Researcher: The target is a DUF3658 domain-containing protein from Xanthomonadaceae, possibly one domain of it: MSDSQYEPADAAPDEAALKRIAALRPEQLQAIDAVLMNACDGQWRKVASVVGRAMGCIPDRVPGIPDGFYAARVSGLVARGLLESQGDLSRMRYSEVRLTMKPAGSV

The starting binder is an antibody Fv, numbered sequentially along each chain: VH: QVQLVQSGAEVKKPGASVKVSCKGSGYTFTDYAMHWVRQAPGQRLEWIGEILPATGTAYYNQKFKGRVTLTVDISASTAYMELSSLRSEDTAVYYCARENEGDTSGWAFDVWGQGTLVTVSS VL: DVVMTQSPLSLPVTPGEPASISCRSSQSLQWSSGRNVLNWYLQKPGQSPQLLIYGASNRFSGVPDRFSGSGSGTDFTLKISRVEAEDVGVYYCMQSFQDPETFGQGTKVEIK

Folding the sequences together gives this model.
């Protein structure tokens, strides 16, 4: 198959970014996740769009942490069942998420 | 109401650079990805790249990597495309286009700028 | 790159008659969910492109119901049930399934 049939996965953080990520406290991670969840709704949204909007809204966001980190947080929210996904989550420009919808009841 | 308005036509010599602006109005600029597309005379549309305005993160068609830079000025609701080392084959109409949001299974470009003609000649 | 191939490249039509445009991709544009990442645009003479159909089959807001899209995977069709004079221009399909986004060659629709 030609290389045109895929896009590489989102880049891993460099060493400086890893140090900044390692310094994040659990409450900062919870705040990041809350902002990511708030950028989602019941409509399918491109993961790159969710990440972009969330990064603009994170209080006291640590500069130099790349969008790939935030995309990994989205993947974690999907794994926890808080979001549904389509496409390849390792490629944020070619995947979508939405809030996991609980049925309005058994009827 | 939702509009993308681009800067005017440019005439450049080979080896120069050009910077095209695209001002968005009537919507929340940071909520939508901005794409750049060109059309050489008589040719198909060609995707150049996209930029996420909230972060300034840009993604490029490899064909243009190293020659194109996408930027935004959020306070002005304006996106920019700069193309360097111009050649005669870069003569084209350059468009900005907003990527649709919501139930957008196609990720279509729902609003386009009017286009900016860039002519590269000796 | 995903290659998008349109046919015909030129389509002269009589007003009031139907028109049909084919778009083929070099690989499937369909996610496992069944969604197709394929869009259609019209570029009228002297104008920028405008969105007609997104996701293979969904009419964009304000697009007349004489336009319809169908197909999945690698084969897609745009139909105009009754061509009107305002429908002249070049029609393009576009994929956003993978990098880089790519367009078909265009189909020029014109009145006979």

What is the site like?

Modeller: It includes the target's basic K46, R53 and R93, with Q86, Y94 and E96 nearby. Antibody residues always carry a chain name here; the others belong to the target. All structures and binding outcomes are computational estimates, and none is measured.

Researcher: The first design combines heavy-chain W107Y with light-chain W31Y and R35K. The heavy-chain tryptophan lies against K46 and R93 through E96, hydrogen-bonding to E96. The light-chain tryptophan touches Q86, G87 and Y94, and the arginine touches W44 and pairs with E96. Does this favour or disfavour binding?

Modeller: It strongly disfavours predicted binding, so the start remains the incumbent, our best design so far. No reliable complex emerges, and the three conservative mutations cannot be judged separately.

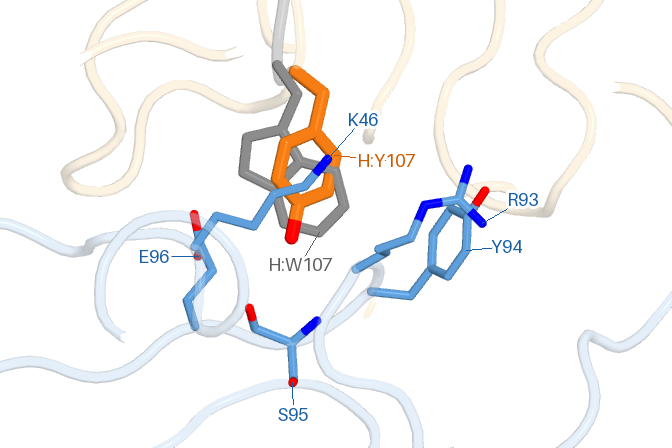
Heavy-chain W107Y overlaid on the starting pose near K46 and E96, with the old side chain gray, the new one orange and target residues blue. These views use one predicted model apiece and draw its polar contacts as dashes; the description keeps to bonds found in a majority of the models.

Researcher: Heavy-chain E50 forms a salt bridge with R93. Can I order heavy-chain E50L without worrying about losing binding?

Modeller: No, predicted binding drops sharply, and the antibody has no convincing placement. Leucine cannot offset arginine's charge, which suggests that this salt bridge matters.

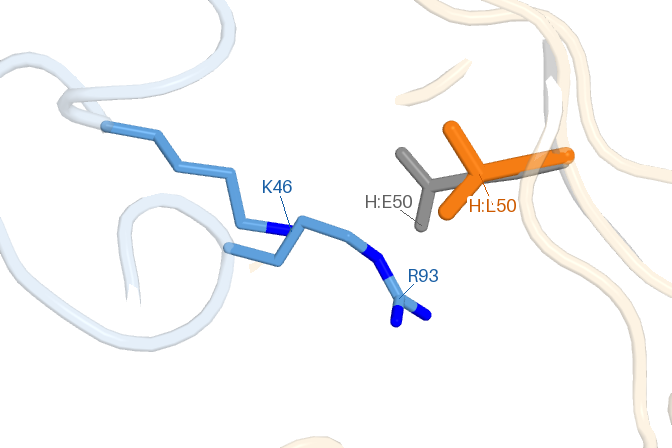
Heavy-chain E50L overlaid on the starting pose, beside K46 and R93.

Researcher: Take heavy-chain E50D, Y59Q and E101H. The first two positions contact R93, while the third bridges to R45 and R53 and hydrogen-bonds to S49. Can the combination be regarded as beneficial?

Modeller: No, it is predicted to be very detrimental. The pose is uncertain, but shortening one acid and removing another plausibly weakens the pairing with the target's arginines.

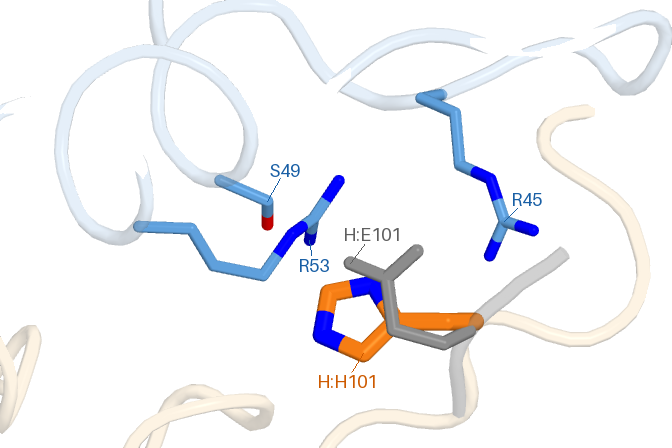
Heavy-chain E101H overlaid on the starting pose, near R45, S49 and R53.

Researcher: Next are heavy-chain T30E and G102Y with light-chain D99I. The threonine has no steady contact, and the glycine grazes Q43 through R45. The aspartate pairs with R93 and touches Y94 and the similarly charged E7. Does this hurt or help?

Modeller: It hurts badly in the prediction, leaving no dependable pose. Losing the R93 pairing or crowding the glycine's position could outweigh any relief of repulsion from E7.

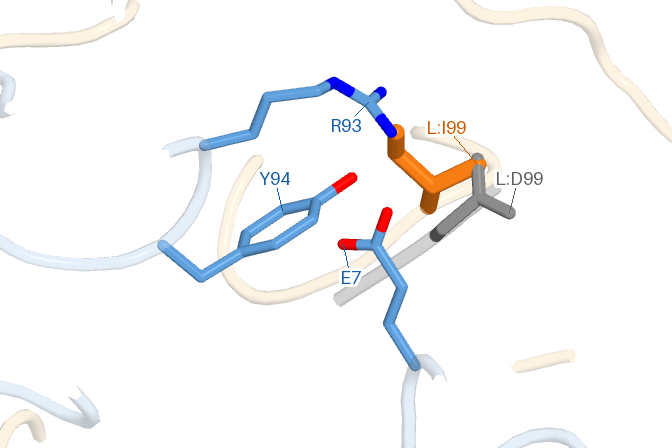
Light-chain D99I overlaid on the starting pose, near E7, R93 and Y94.

Researcher: Light-chain W31Y alone replaces the tryptophan against Q86, G87 and Y94. Is binding up, down or flat?

Modeller: Up, by a large predicted margin, and this becomes the incumbent. Tyrosine keeps Q86 and G87, reaches E96 and hydrogen-bonds to the Y94 backbone. Light-chain Q98 gains contact with E7, while light-chain E101 loses its R93 salt bridge. The smaller side chain may fit better, and the first design's loss probably involves its other mutations.

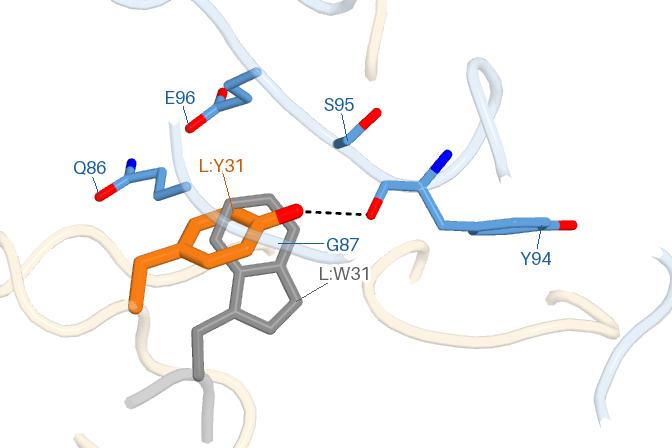
Light-chain W31Y beside Q86, G87, Y94 and E96.

Researcher: Now light-chain Y31L replaces that tyrosine, alongside heavy-chain G106S and F109L. The glycine's backbone hydrogen-bonds to K46, and the phenylalanine has no steady target contact. Would this bind better or worse than the incumbent?

Modeller: Better, as modelled, and all three mutations carry forward. The pose shifts, light-chain L31 touches only Q86, and light-chain Q98 leaves E7. Neither new heavy-chain residue holds a target contact. These contacts do not explain the gain, and no single mutation can take credit.

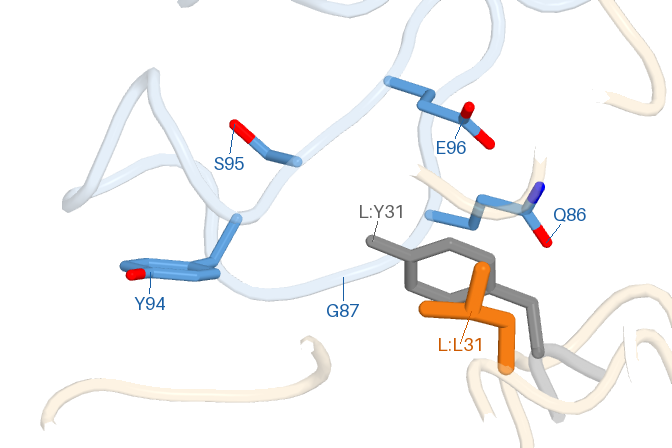
Light-chain Y31L beside Q86, G87, Y94 and E96.

Researcher: Consider heavy-chain E50D with light-chain D99L and P100L. Both original acids pair with R93; the aspartate also touches Y6, E7 and Y94, and the proline touches Y6. Is binding favoured or disfavoured?

Modeller: Heavily disfavoured, by prediction. The antibody sits differently, with heavy-chain D50 pairing with R53, light-chain L99 against S49 and light-chain L100 lacking a steady partner. The original acids may help set the orientation by holding R93.

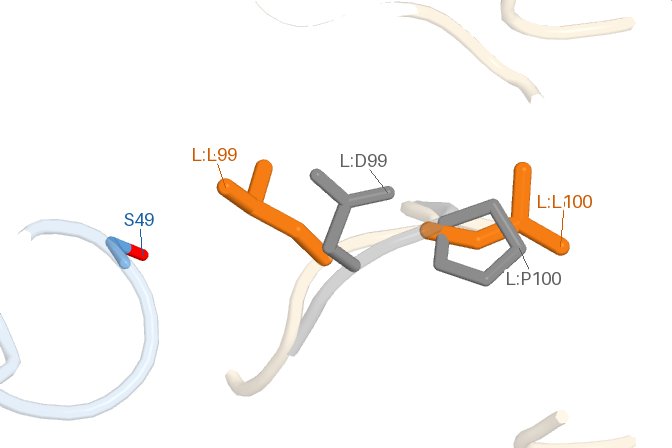
Light-chain D99L and P100L near S49, with the old binder overlaid on the new pose.

Researcher: Can I safely order heavy-chain E101D and D103T with light-chain L31W? The glutamate currently engages S49 and R53, the aspartate Q43, and the leucine Q86.

Modeller: No, expect much weaker binding. There is no trustworthy pose to inspect, though restoring the bulky tryptophan may contribute, given the earlier gain on replacing it.

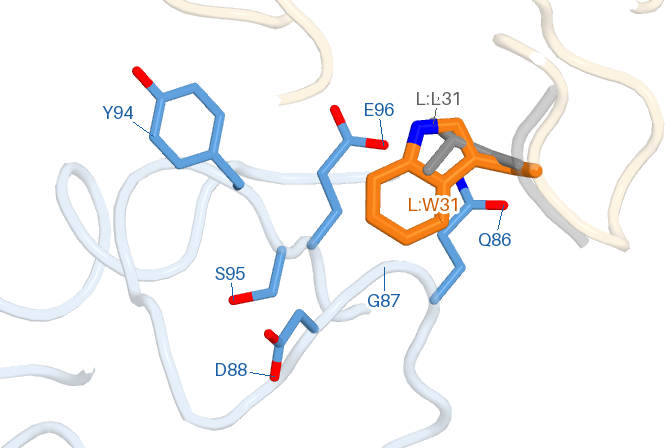
Light-chain L31W overlaid on the incumbent's pose, near Q86, G87 and Y94.

Researcher: Light-chain Q98 only brushes Y6 and Y94. Is light-chain Q98S beneficial?

Modeller: No, it is computed to be inconsequential, and the incumbent stays. Serine grazes Y94, and heavy-chain D103 gains a hydrogen bond to the W44 backbone. The glutamine seems to contribute little.

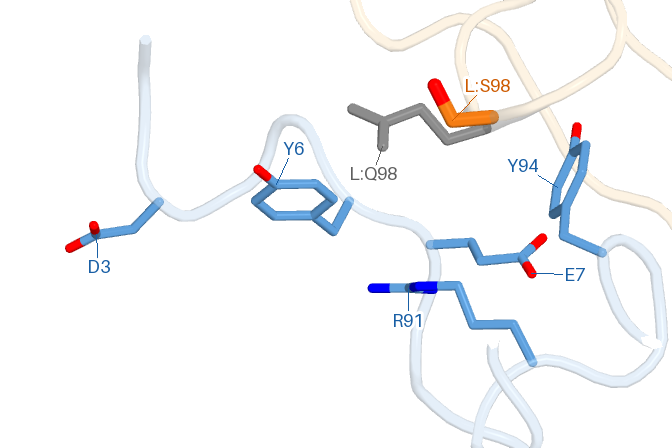
Light-chain Q98S near Y6, E7 and Y94.

Researcher: Heavy-chain D103E lengthens the acid resting against Q43. Does it hurt or help?

Modeller: Neither, in the prediction, so it is not kept. Glutamate rests against Q43 too, suggesting that this contact tolerates extra length.

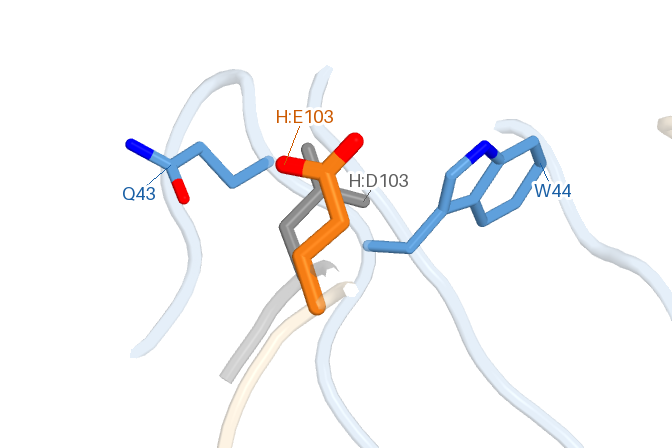
Heavy-chain D103E beside Q43 and W44.

Researcher: Suppose heavy-chain D103E, at that Q43 contact, comes with heavy-chain E101D and light-chain D99S. The latter two alter the acid holding S49 and R53 and the acid contacting Y6, E7, R93 and Y94. Up, down or flat?

Modeller: Predicted binding goes far down. Both heavy-chain acids keep their partners. Light-chain S99 touches E7 and Y94, with a backbone hydrogen bond to Y94, but lacks the R93 salt bridge. That loss is a plausible cause, although it is not isolated and light-chain E101 regains its own bridge to R93.

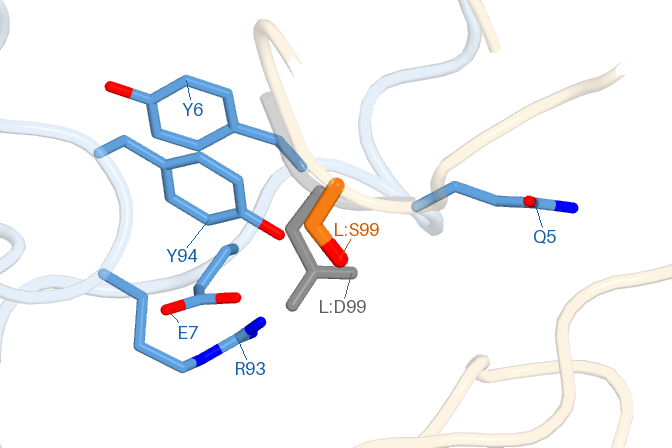
Light-chain D99S near Y6, E7, R93 and Y94.

Researcher: Another design has heavy-chain W107Y with light-chain D99M and P100I. The tryptophan contacts K46 and Y94 through E96, the aspartate bridges to R93, and the proline meets Y6. Better or worse than the incumbent?

Modeller: Worse, as computed. Tyrosine keeps the E96 hydrogen bond but loses S95, methionine touches E7 and Y94 without pairing with R93, and isoleucine has no steady contact. Heavy-chain L52 and A54 also leave A48 and G52. Reduced packing and the missing charge may both contribute.

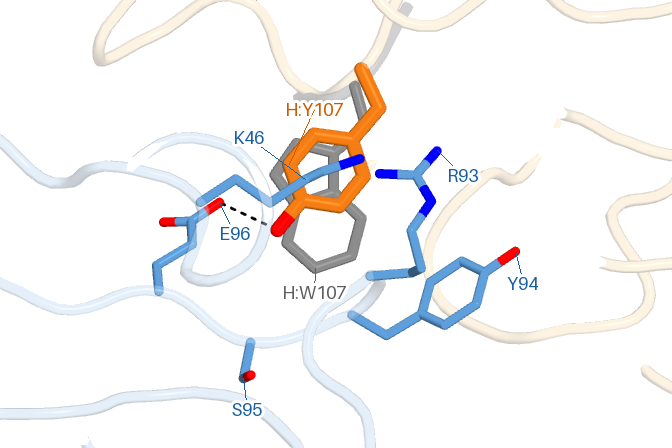
Heavy-chain W107Y beside K46, Y94, S95 and E96.

Researcher: What about heavy-chain T57K with light-chain L31W and D99S? The threonine hydrogen-bonds to D67, the leucine touches Q86, and the aspartate pairs with R93. Does that favour binding?

Modeller: It greatly disfavours modelled binding, with no credible placement. Both light-chain mutations appear in earlier losing designs, so the lysine need not be responsible.

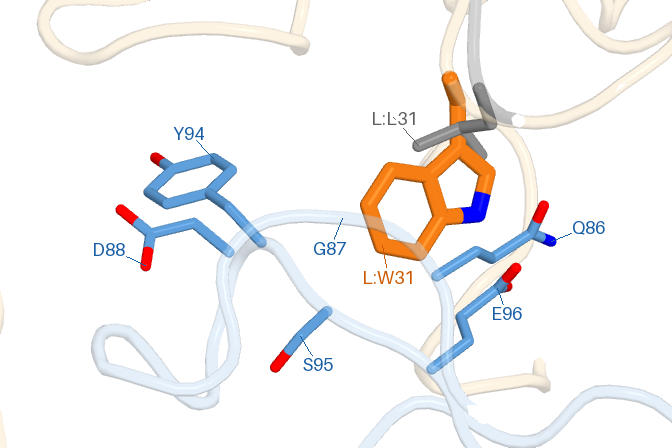
Light-chain L31W overlaid on the incumbent's pose, beside Q86, G87 and E96.

Researcher: Heavy-chain W107R alone replaces the ring lying against K46, Y94, S95 and E96. Can I order it without risking binding?

Modeller: No, binding is predicted to fall steeply. Arginine hydrogen-bonds to Y94 and the R93 backbone but brings positive charge close to R93 and loses K46, S95 and E96. The pose shifts, and light-chain L31 comes off Q86. This surface probably needs a broad, uncharged ring.

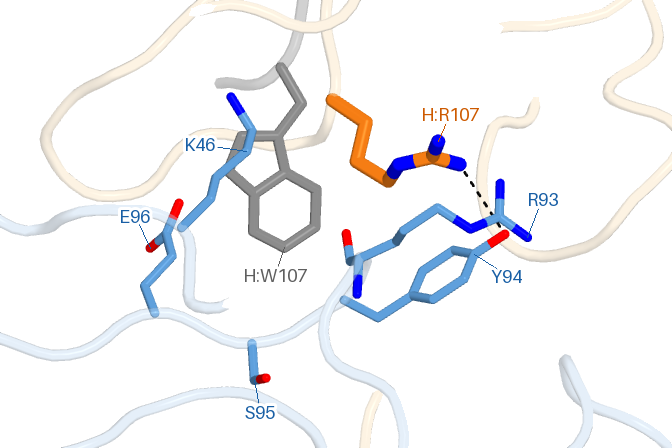
Heavy-chain W107R near K46, R93, Y94 and E96.

Researcher: Heavy-chain T57K, E99Y and G102M replace, respectively, a hydrogen-bond partner of D67, a salt-bridge partner of K46, and a glycine skimming W44 and R45. Is that beneficial?

Modeller: No, it is computed to be highly detrimental, and the pose is unresolved. Removing the acid beside K46 while adding bulk could be the cause.

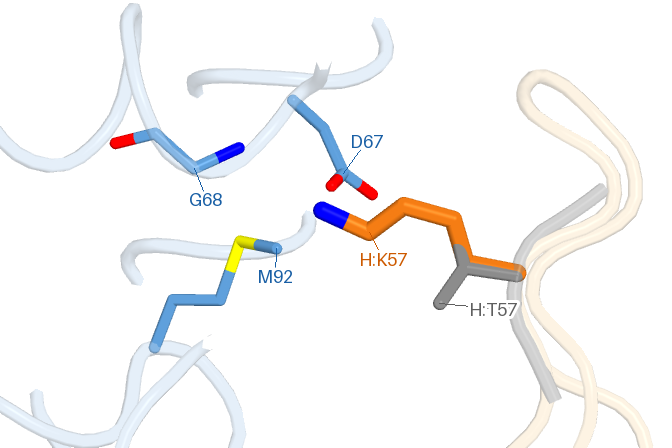
Heavy-chain T57K overlaid on the incumbent's pose, near D67, G68 and M92.

Researcher: Say whether heavy-chain T57K and D103S with light-chain L31N hurt or help. The original residues contact D67, Q43 and Q86, in that order.

Modeller: They hurt predicted binding severely. Lysine does form a salt bridge with D67, but the pose shifts, heavy-chain T55 loses D67, and heavy-chain W107 loses its E96 hydrogen bond. Serine merely grazes W44 and E96, and asparagine G87. The new contacts, including heavy-chain E50 with K46, apparently cannot make up for those displaced.

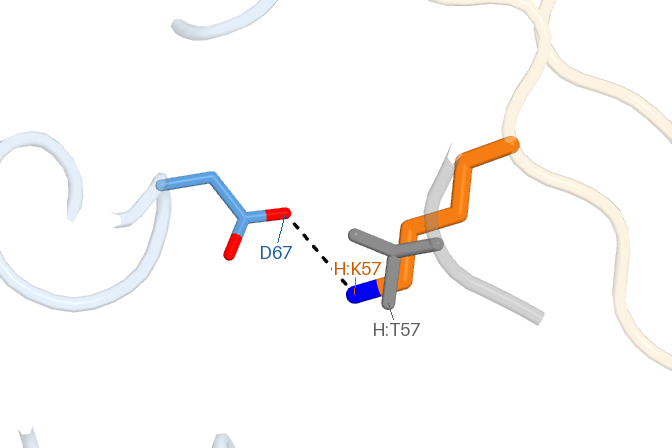
Heavy-chain T57K beside D67.

Researcher: Take heavy-chain D103S with light-chain L31F and D99S, where the old residues touch Q43, touch Q86 and bridge to R93, respectively. Up, down or flat?

Modeller: Far down, in the prediction. Heavy-chain S103 hydrogen-bonds to Q43, light-chain F31 covers Q86, G87 and E96, and light-chain S99 hydrogen-bonds to E7 and Y94. However, that R93 bridge is gone, heavy-chain L52 leaves A48, and heavy-chain T55 leaves D67. These losses may outweigh the local gains.

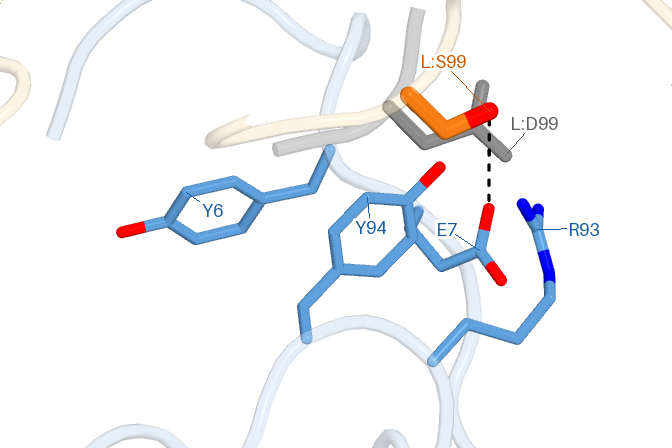
Light-chain D99S beside Y6, E7, R93 and Y94.

Researcher: Which design is best overall?

Modeller: The incumbent, carrying heavy-chain G106S and F109L and light-chain W31L, has a confidently modelled interface and is predicted to bind far better than the start: VH: QVQLVQSGAEVKKPGASVKVSCKGSGYTFTDYAMHWVRQAPGQRLEWIGEILPATGTAYYNQKFKGRVTLTVDISASTAYMELSSLRSEDTAVYYCARENEGDTSSWALDVWGQGTLVTVSS VL: DVVMTQSPLSLPVTPGEPASISCRSSQSLQLSSGRNVLNWYLQKPGQSPQLLIYGASNRFSGVPDRFSGSGSGTDFTLKISRVEAEDVGVYYCMQSFQDPETFGQGTKVEIK

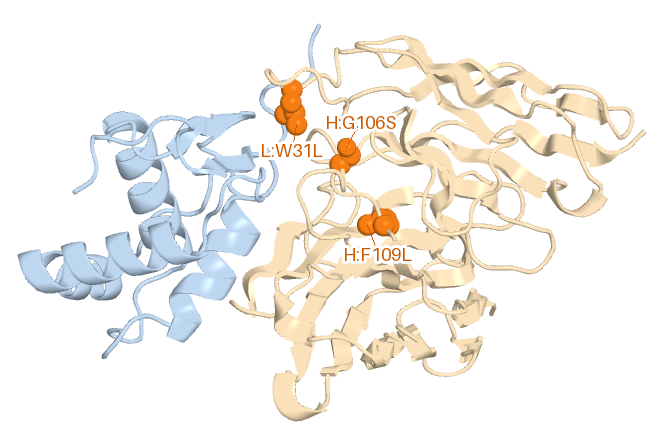
The final complex, with the target pale blue, the binder pale orange and side chains differing from the start as orange spheres.

Researcher: What does this target want from a binder?

Modeller: The predictions favour acids facing its basic residues: heavy-chain E50 and light-chain D99 at R93, heavy-chain E99 at K46, and heavy-chain E101 at R53. Of these, only heavy-chain E50 is changed alone, but every design altering any of them fares worse. They also favour heavy-chain W107 against K46 and Y94 through E96, and, more tentatively, heavy-chain T55 and T57 hydrogen-bonding to D67.

At light-chain position 31, beside Q86, tyrosine beats tryptophan, and leucine does best when accompanied by heavy-chain S106 and L109. Light-chain Q98S and heavy-chain D103E are tolerated. The predictions argue against removing or shortening the paired acids, placing positive charge beside R93, and trading established contacts for new ones.